The site on this SnoaL-like domain poses a mixed chemical problem: a binder must cover exposed leucine, phenylalanine and proline side chains while accommodating the charged and polar groups around them. The binder here is a nanobody, and both chains are numbered sequentially rather than by an antibody scheme. All structures come from a model, and every effect on binding is predicted from them rather than measured.

Target sequence: MQKNIGSVNNAKQVVMSFVEALGNQDYKSARSYASDNMSFLGPLASHDSADAYFKDMERLRLPKFEIKKVVADGNDVCLFYDLNVGTPPVAVFVCGWYHVNDEGKISSLRVVFDPRHFLQQQQQKK

Starting nanobody: DVQLVESGGGLVQAGGSLRLSCAASGFTFSDYIMYWGRQAPGKGREWVSGISPKEGITAYASSVKGRFTISRDNAKNTLYLQMNNLKPEDTALYYCARLDFTGVFPSRDSGVHWGQGTQVTVSS

The two are predicted to dock like this:
């Protein structure tokens, strides 16, 4: 049985609103889409709570996400995007997998990207 | 506070192997990217290898790739460098280092906290 259009759009819309808020440095709005115990897993960090995740996001001040593709299957949403991050900035292609719980909050987030540029000591000096 | 203490250096013949260890204290080891670096006589310090805090993702200088393996044991607060097929040009003082940054991406102004080093000497 196919979920109604409102339900599918709701999970996708929650995730799109979340990443839009992050890209605008609107962390209060972004936080409102996350459950308190949201888990995060990425190549260079993990967090077991939304508060821990947002402490990192507030420091990073991510720019706008350049969304390339969105795929949704029920309450699971995958985003494929480019993001200019780090210091100095480097473009990374990221896949993010979001799960939206029955309360309409993101409860887990796993991101995949190639982190090897960031594992090297900065070679270029002035 | 932050302390990085390297061990396991020594004299080894070309083609031989050594495993370096770095005991870390004074910080939450599992939160930090860790490096190995080295300094040969009369040269500047060079980055050798890096490892992610928890996911086991690694990177290597081209000169050591395929011969050296970085690893960590977060339960023991210890960083390792397995060095195989050693060459005379690997002779250097080897340093454990912590990138002074946590999170998804390092900043451009991230400092590096270096240990005192352990000597590796590779003879012909």
């Amino acid at each position: 049985m196919q979920k109604n259009i409102g339900s599918v759009n709701n999970a996708k819309q929650v995730v799109m609103s979340f990443v839009e808020a992050l890209g605008n440095q609107d962390y209060k709005s972004a936080r409102s889409y996350a459950s308190d115990n949201m888990s995060f897993l990425g190549p260079l960090a993990s967090h077991d709570s939304a508060d821990a995740y947002f402490k990192d996001m507030e420091r990073l001040r991510l720019p706008k996400f350049e969304i390339k593709k969105v795929v949704a299957d029920g309450n699971d949403v995958c985003l494929f995007y480019d993001l200019n991050v780090g210091t100095p900035p480097v473009a990374v292609f990221v896949c993010g997998w979001y799960h939206v719980n029955d309360e309409g909050k993101i409860s887990s987030l796993r991101v995949v990207f190639d982190p090897r540029h960031f594992l090297q000591q900065q070679q270029q000096k002035k | 506070d932050v302390q990085l203490v390297e061990s396991g250096g020594g004299l080894v013949q070309a083609g031989g192997s050594l495993r370096l260890s770095c005991a870390a204290s004074g910080f939450t080891f599992s939160d930090y990217i860790m490096y190995w670096g080295r300094q040969a006589p009369g040269k500047g310090r060079e980055w050798v290898s890096g490892i992610s805090p928890k996911e086991g993702i690694t990177a290597y200088a081209s000169s050591v790739k395929g011969r050296f393996t970085i690893s960590r044991d977060n339960a023991k607060n210890t960083l390792y460098l397995q060095m195989n097929n050693l060459k005379p040009e690997d002779t250097a003082l080897y340093y454990c280092a912590r990138l002074d940054f946590t999170g998804v991406f390092p900043s451009r102004d991230s400092g590096v906290h270096w240990g005192q080093g352990t000597q590796v000497t590779v003879s012909s």

The first step makes F101W in CDR3, where the phenylalanine rests against target R59. Computed binding goes up, and the variant becomes the working design. W101 lies against target L44, while binder F105 loses target F118. The larger ring may reach nonpolar surface more effectively.

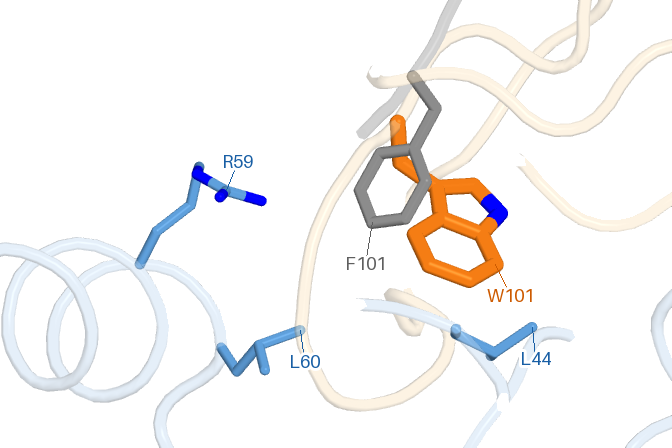
F101W near target L44, R59 and L60, with the old side chain gray, the new one orange and target residues blue. Each close-up shows one of several predicted models, with close polar atoms joined by dashes; a bond that most other predictions lack is treated as absent in the text.

Next, F105I replaces a CDR3 ring that touches target L62, L83, V85, V94 and F113. The variant scores about level with the working design and is not adopted. I105 meets only target V85 and F118, but contacts gained by binder E55 with target P43 and binder R108 with target T87 may compensate.

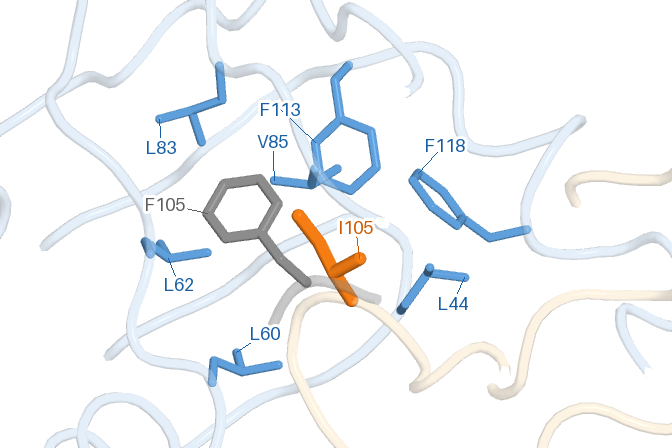
F105I among target L44, L60, L62, L83, V85, F113 and F118.

T102F alters a CDR3 threonine whose backbone hydrogen-bonds to target R59. Computed binding goes down sharply. F102 leans on target D56 and L60 in a shifted pose without that bond, and binder V104 loses target F40 and M57. The ring probably displaces the loop.

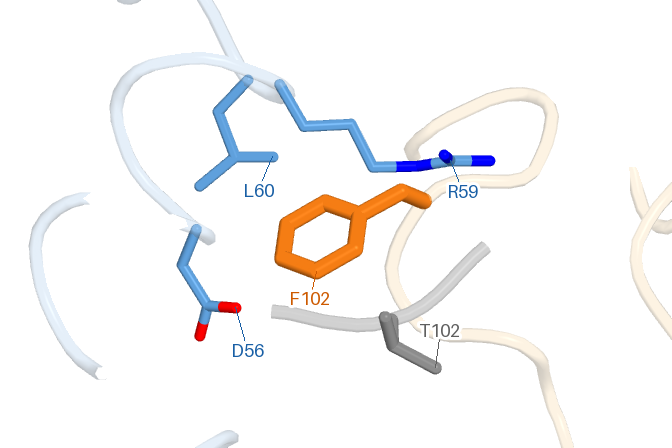
T102F beside target D56, R59 and L60.

V104G removes a CDR3 side chain touching target F40, Y53, D56 and M57, at a residue whose backbone also bonds to D56. The variant scores above the working design and replaces it. G104 keeps the hydrogen bond, binder F105 gains target L44 and F118, and binder E55 forms a salt bridge with target R110, although some contacts elsewhere lapse. Glycine may let the loop settle more favorably.

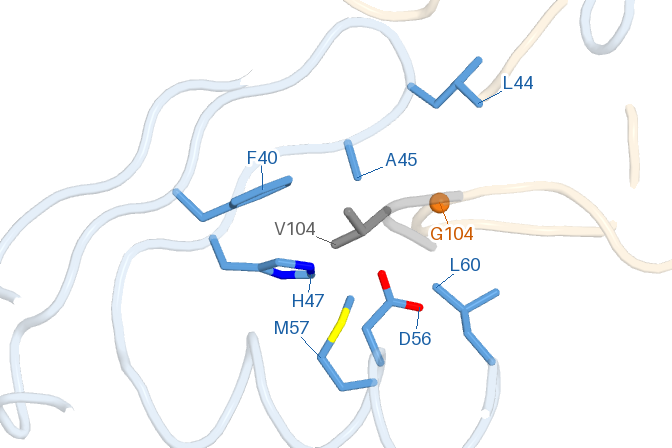
V104G with target F40, D56, M57 and their neighbors.

In CDR1, Y35V shortens a tyrosine lying against target Q120 and Q121. By the model, the variant is far less likely to bind. No reliable pose emerges, suggesting that a small, branched side chain cannot replace the broad ring beneath these glutamines.

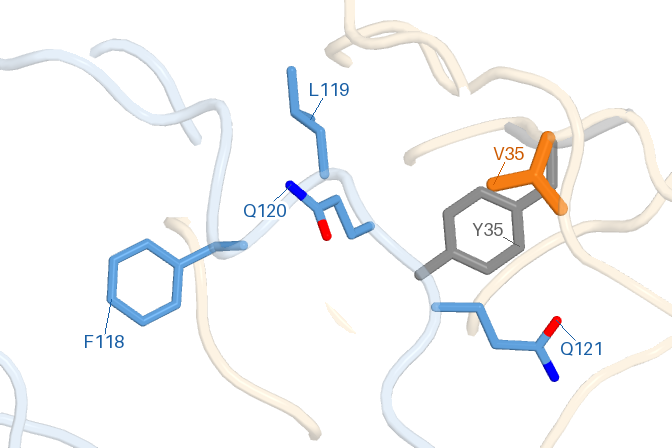
Y35V laid onto the earlier pose, near target F118, L119, Q120 and Q121.

D109L changes a CDR3 aspartate with no consistent target contact. It scores far below the working design, and the model cannot place the nanobody with confidence. Interface contacts do not explain this, though the aspartate may support the loop's shape.

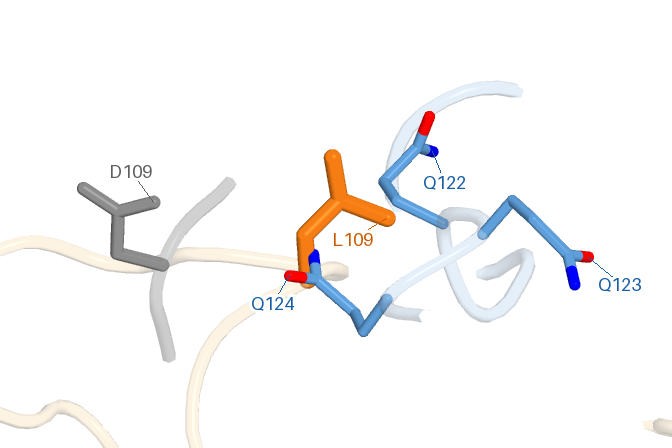
D109L laid onto the earlier pose, near target Q122, Q123 and Q124.

The neighboring edit R108Q replaces an arginine that touches target T87. Computed binding drops steeply, leaving no dependable pose. Glutamine may lack the reach or charge needed here.

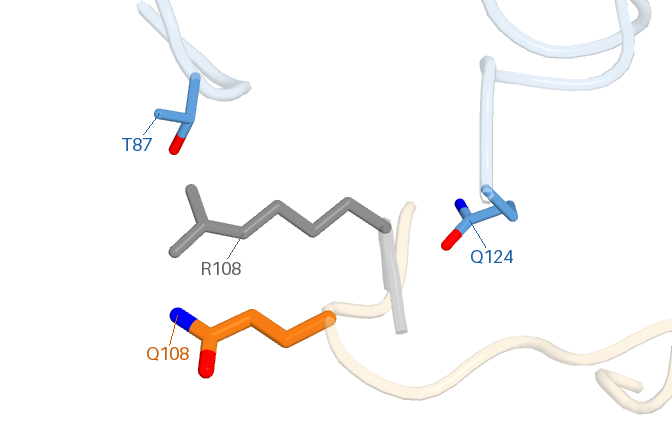
R108Q laid onto the earlier pose, with target T87 and Q124.

In CDR2, I51M exchanges an isoleucine that only grazes target L119. The model rates this variant much less likely to bind and finds no settled arrangement. So marginal a contact explains little, and disturbed packing within the nanobody is a possible cause.

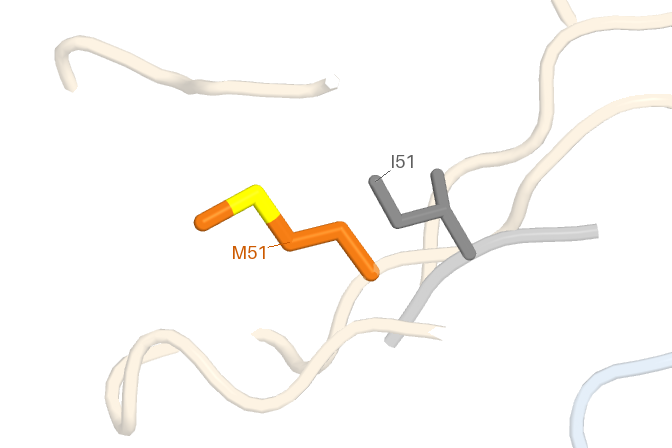
I51M, with no target residue close enough to be drawn.

G104K puts a long, charged side chain on the CDR3 glycine whose backbone bonds to target D56. The result scores far below the working design. In a shifted pose, K104 merely brushes target R59 and L60, and the backbone bonds to target D56 and R59 disappear. As with valine, a side chain here seems to hinder the loop's fit.

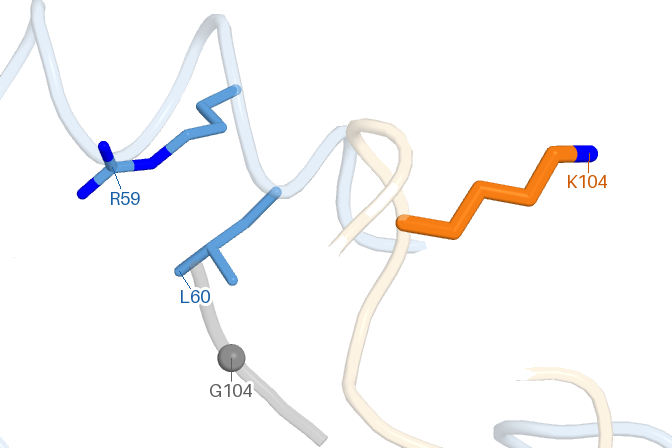
G104K near target R59 and L60, with the old binder laid onto the new pose.

E55Q neutralizes the CDR2 glutamate paired with target R110. Computed binding goes up, and the edit joins the working design. Q55 rests on target L41 and hydrogen-bonds to the backbone of target G42. Binder W47 and A59 gain contacts with target L119, and binder R108 reaches target P88. An amide can donate a hydrogen bond as well as accept one, which may suit this strand better than a charge does.

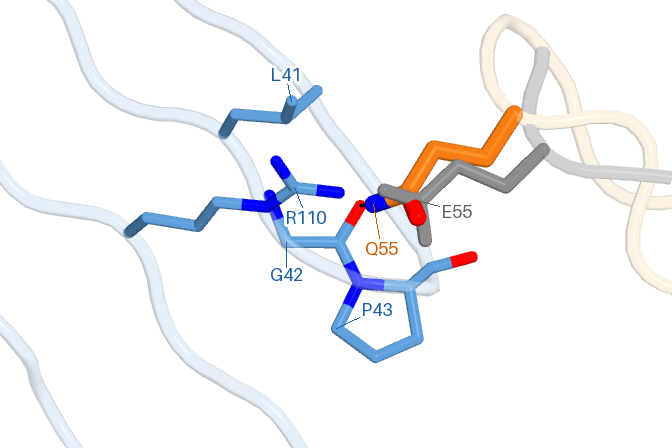
E55Q with target L41, G42, P43 and R110.

I57V trims a CDR2 isoleucine that contacts target P43, P115 and L119. The variant is less likely to bind, by the model. V57 keeps the latter two but misses P43, and binder Q55 loses its bond to target G42. The extra carbon of isoleucine appears to help span the prolines.

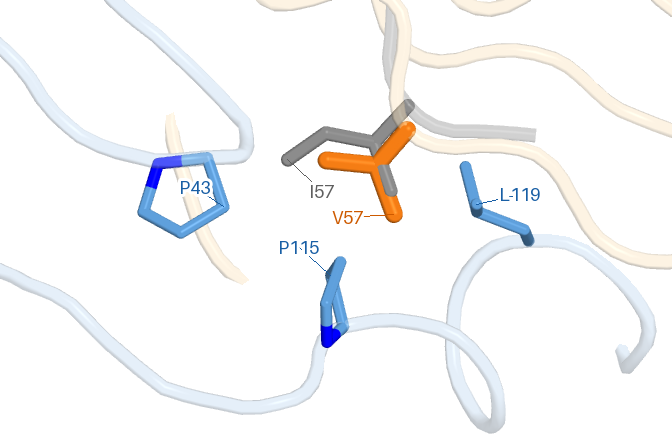
I57V beside target P43, P115 and L119.

G50S adds a small side chain to a CDR2 glycine in faint contact with target L119. Computed binding falls a long way, and the pose becomes uncertain. The contacts offer no clear cause, but there may be too little room even for serine.

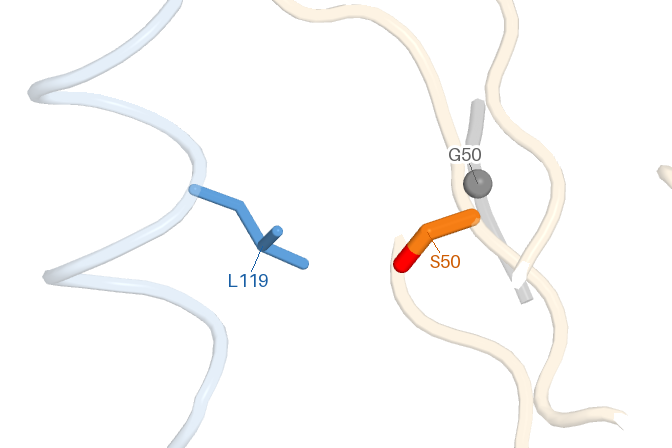
G50S near target L119.

Back in CDR3, G103Y replaces a glycine that skims target L44, A45, D56 and R59. It scores far below the working design. Y103 only brushes target R61, while binder W101 and T102 lose their contacts with target R59. The ring likely pushes this stretch of loop off the helix.

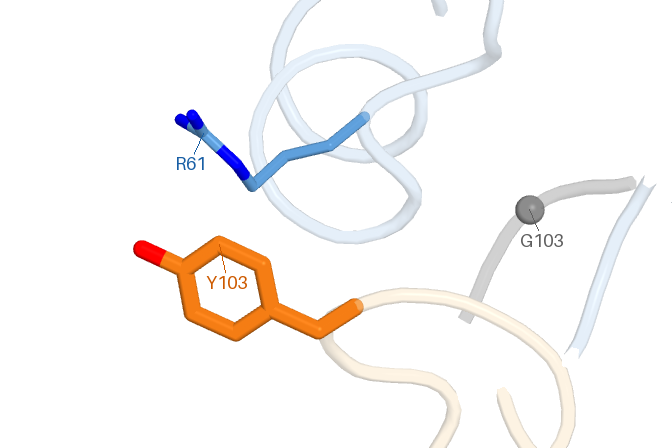
G103Y near target R61, with the old binder laid onto the new pose.

A59Y enlarges a CDR2 alanine set against target R116 and L119. By the model, binding becomes far less likely. Y59 touches target P115 and R116, but the pose shifts and binder Y35 leaves target Q120 and Q121. The added bulk seems to lever the nanobody away from these glutamines.

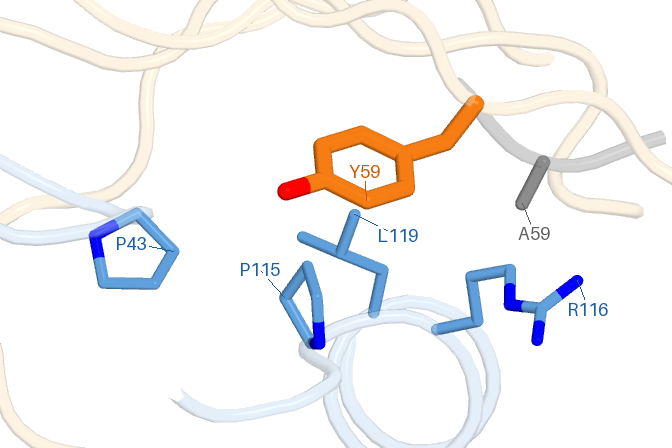
A59Y with target P43, P115, R116 and L119.

A59W places tryptophan at the same alanine, next to target R116 and L119. Computed binding goes down, though less than with tyrosine. W59 covers target P43, P115 and R116, and the pose again shifts, separating binder Y35 from the target glutamines. Both rings appear too bulky, with tryptophan's wider contact perhaps recovering part of the cost.

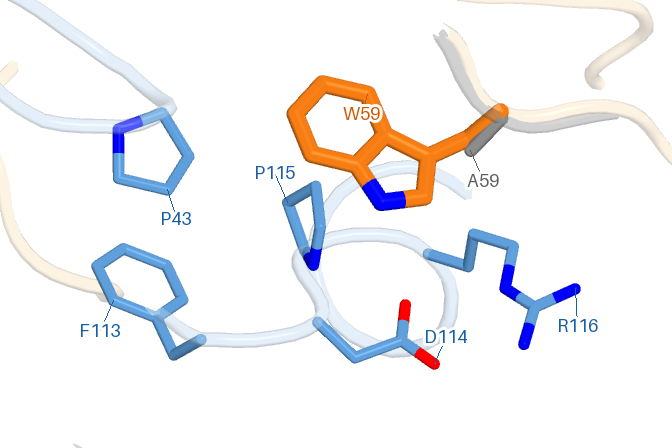
A59W near target P43, P115 and R116, with the old binder laid onto the new pose.

R108W swaps the CDR3 arginine, now touching target T87, P88 and Q122, for an aromatic residue. The variant scores far below the working design. W108 moves to target H117 and F118 as the pose changes, and binder W47 loses its bond to target L119. Together with the glutamine result, this suggests a preference for a long, flexible, positive side chain.

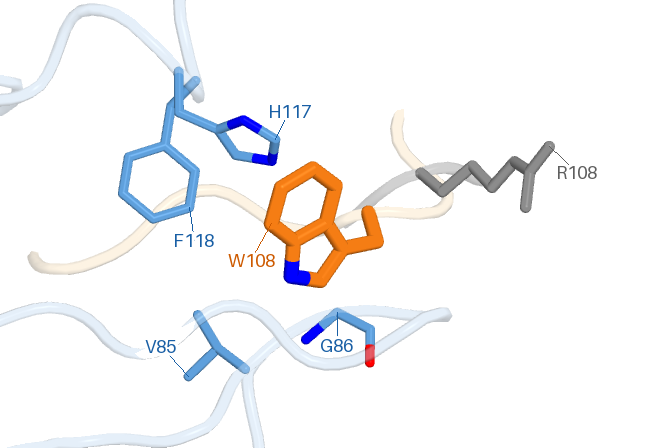
R108W near target V85, G86, H117 and F118, with the old binder laid onto the new pose.

F105I is then applied to the current working design, where the ring contacts target L44, L60, L62, V85, F113 and F118. This time computed binding goes down sharply. I105 again reaches only target V85 and F118, and the backbone bonds from binder T102 and G104 are lost, although T102 gains a bond to target D56. The loop may depend more on the ring once binder V104 is gone, but E55Q has also entered since the earlier test, so the cause is not isolated.

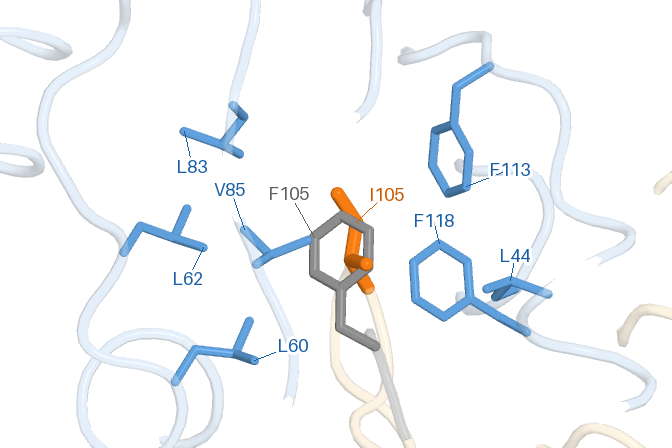
F105I with target L44, L60, L62, L83, V85, F113 and F118.

S52D introduces a charge at a CDR2 serine lying against target L119. The model finds the variant far less likely to bind and gives no trustworthy pose. Burying a carboxylate beside leucine is probably costly.

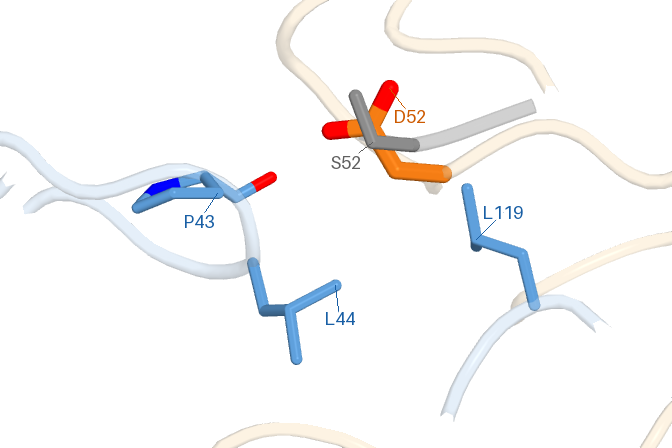
S52D near target P43, L44 and L119.

The best design overall carries E55Q/F101W/V104G. It scores far above the start in computed binding, and its interface is predicted with confidence.

Final nanobody: DVQLVESGGGLVQAGGSLRLSCAASGFTFSDYIMYWGRQAPGKGREWVSGISPKQGITAYASSVKGRFTISRDNAKNTLYLQMNNLKPEDTALYYCARLDWTGGFPSRDSGVHWGQGTQVTVSS

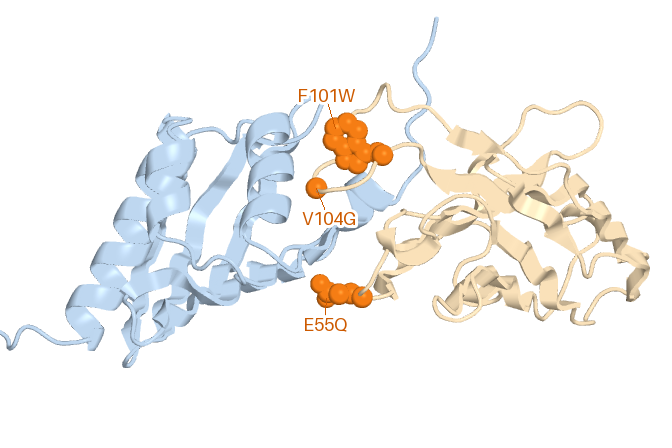
The final complex, with the target pale blue, the binder pale orange and side chains that differ from the start as orange spheres.

The predictions favor a binder that places a phenylalanine at 105 in the nonpolar patch formed by target L44, L60, L62, V85, F113 and F118. The loop before it does best with tryptophan at 101, threonine at 102 and glycines at 103 and 104, allowing backbone hydrogen bonds to target D56 and R59. In CDR2, a neutral amide at 55 suits the target strand at G42, and isoleucine at 57 spans target P43, P115 and L119. Binder Y35 and W47 supply aromatic surfaces for target Q120 and Q121, while binder R108 reaches target T87 and P88.

The predictions disfavor added bulk at binder positions 50, 59 and 102 to 104, a negative charge at 52, and smaller side chains at 35, 57 and, in the final setting, 105. They also favor keeping binder R108, along with I51 and D109, which seem to matter despite having little contact with the target.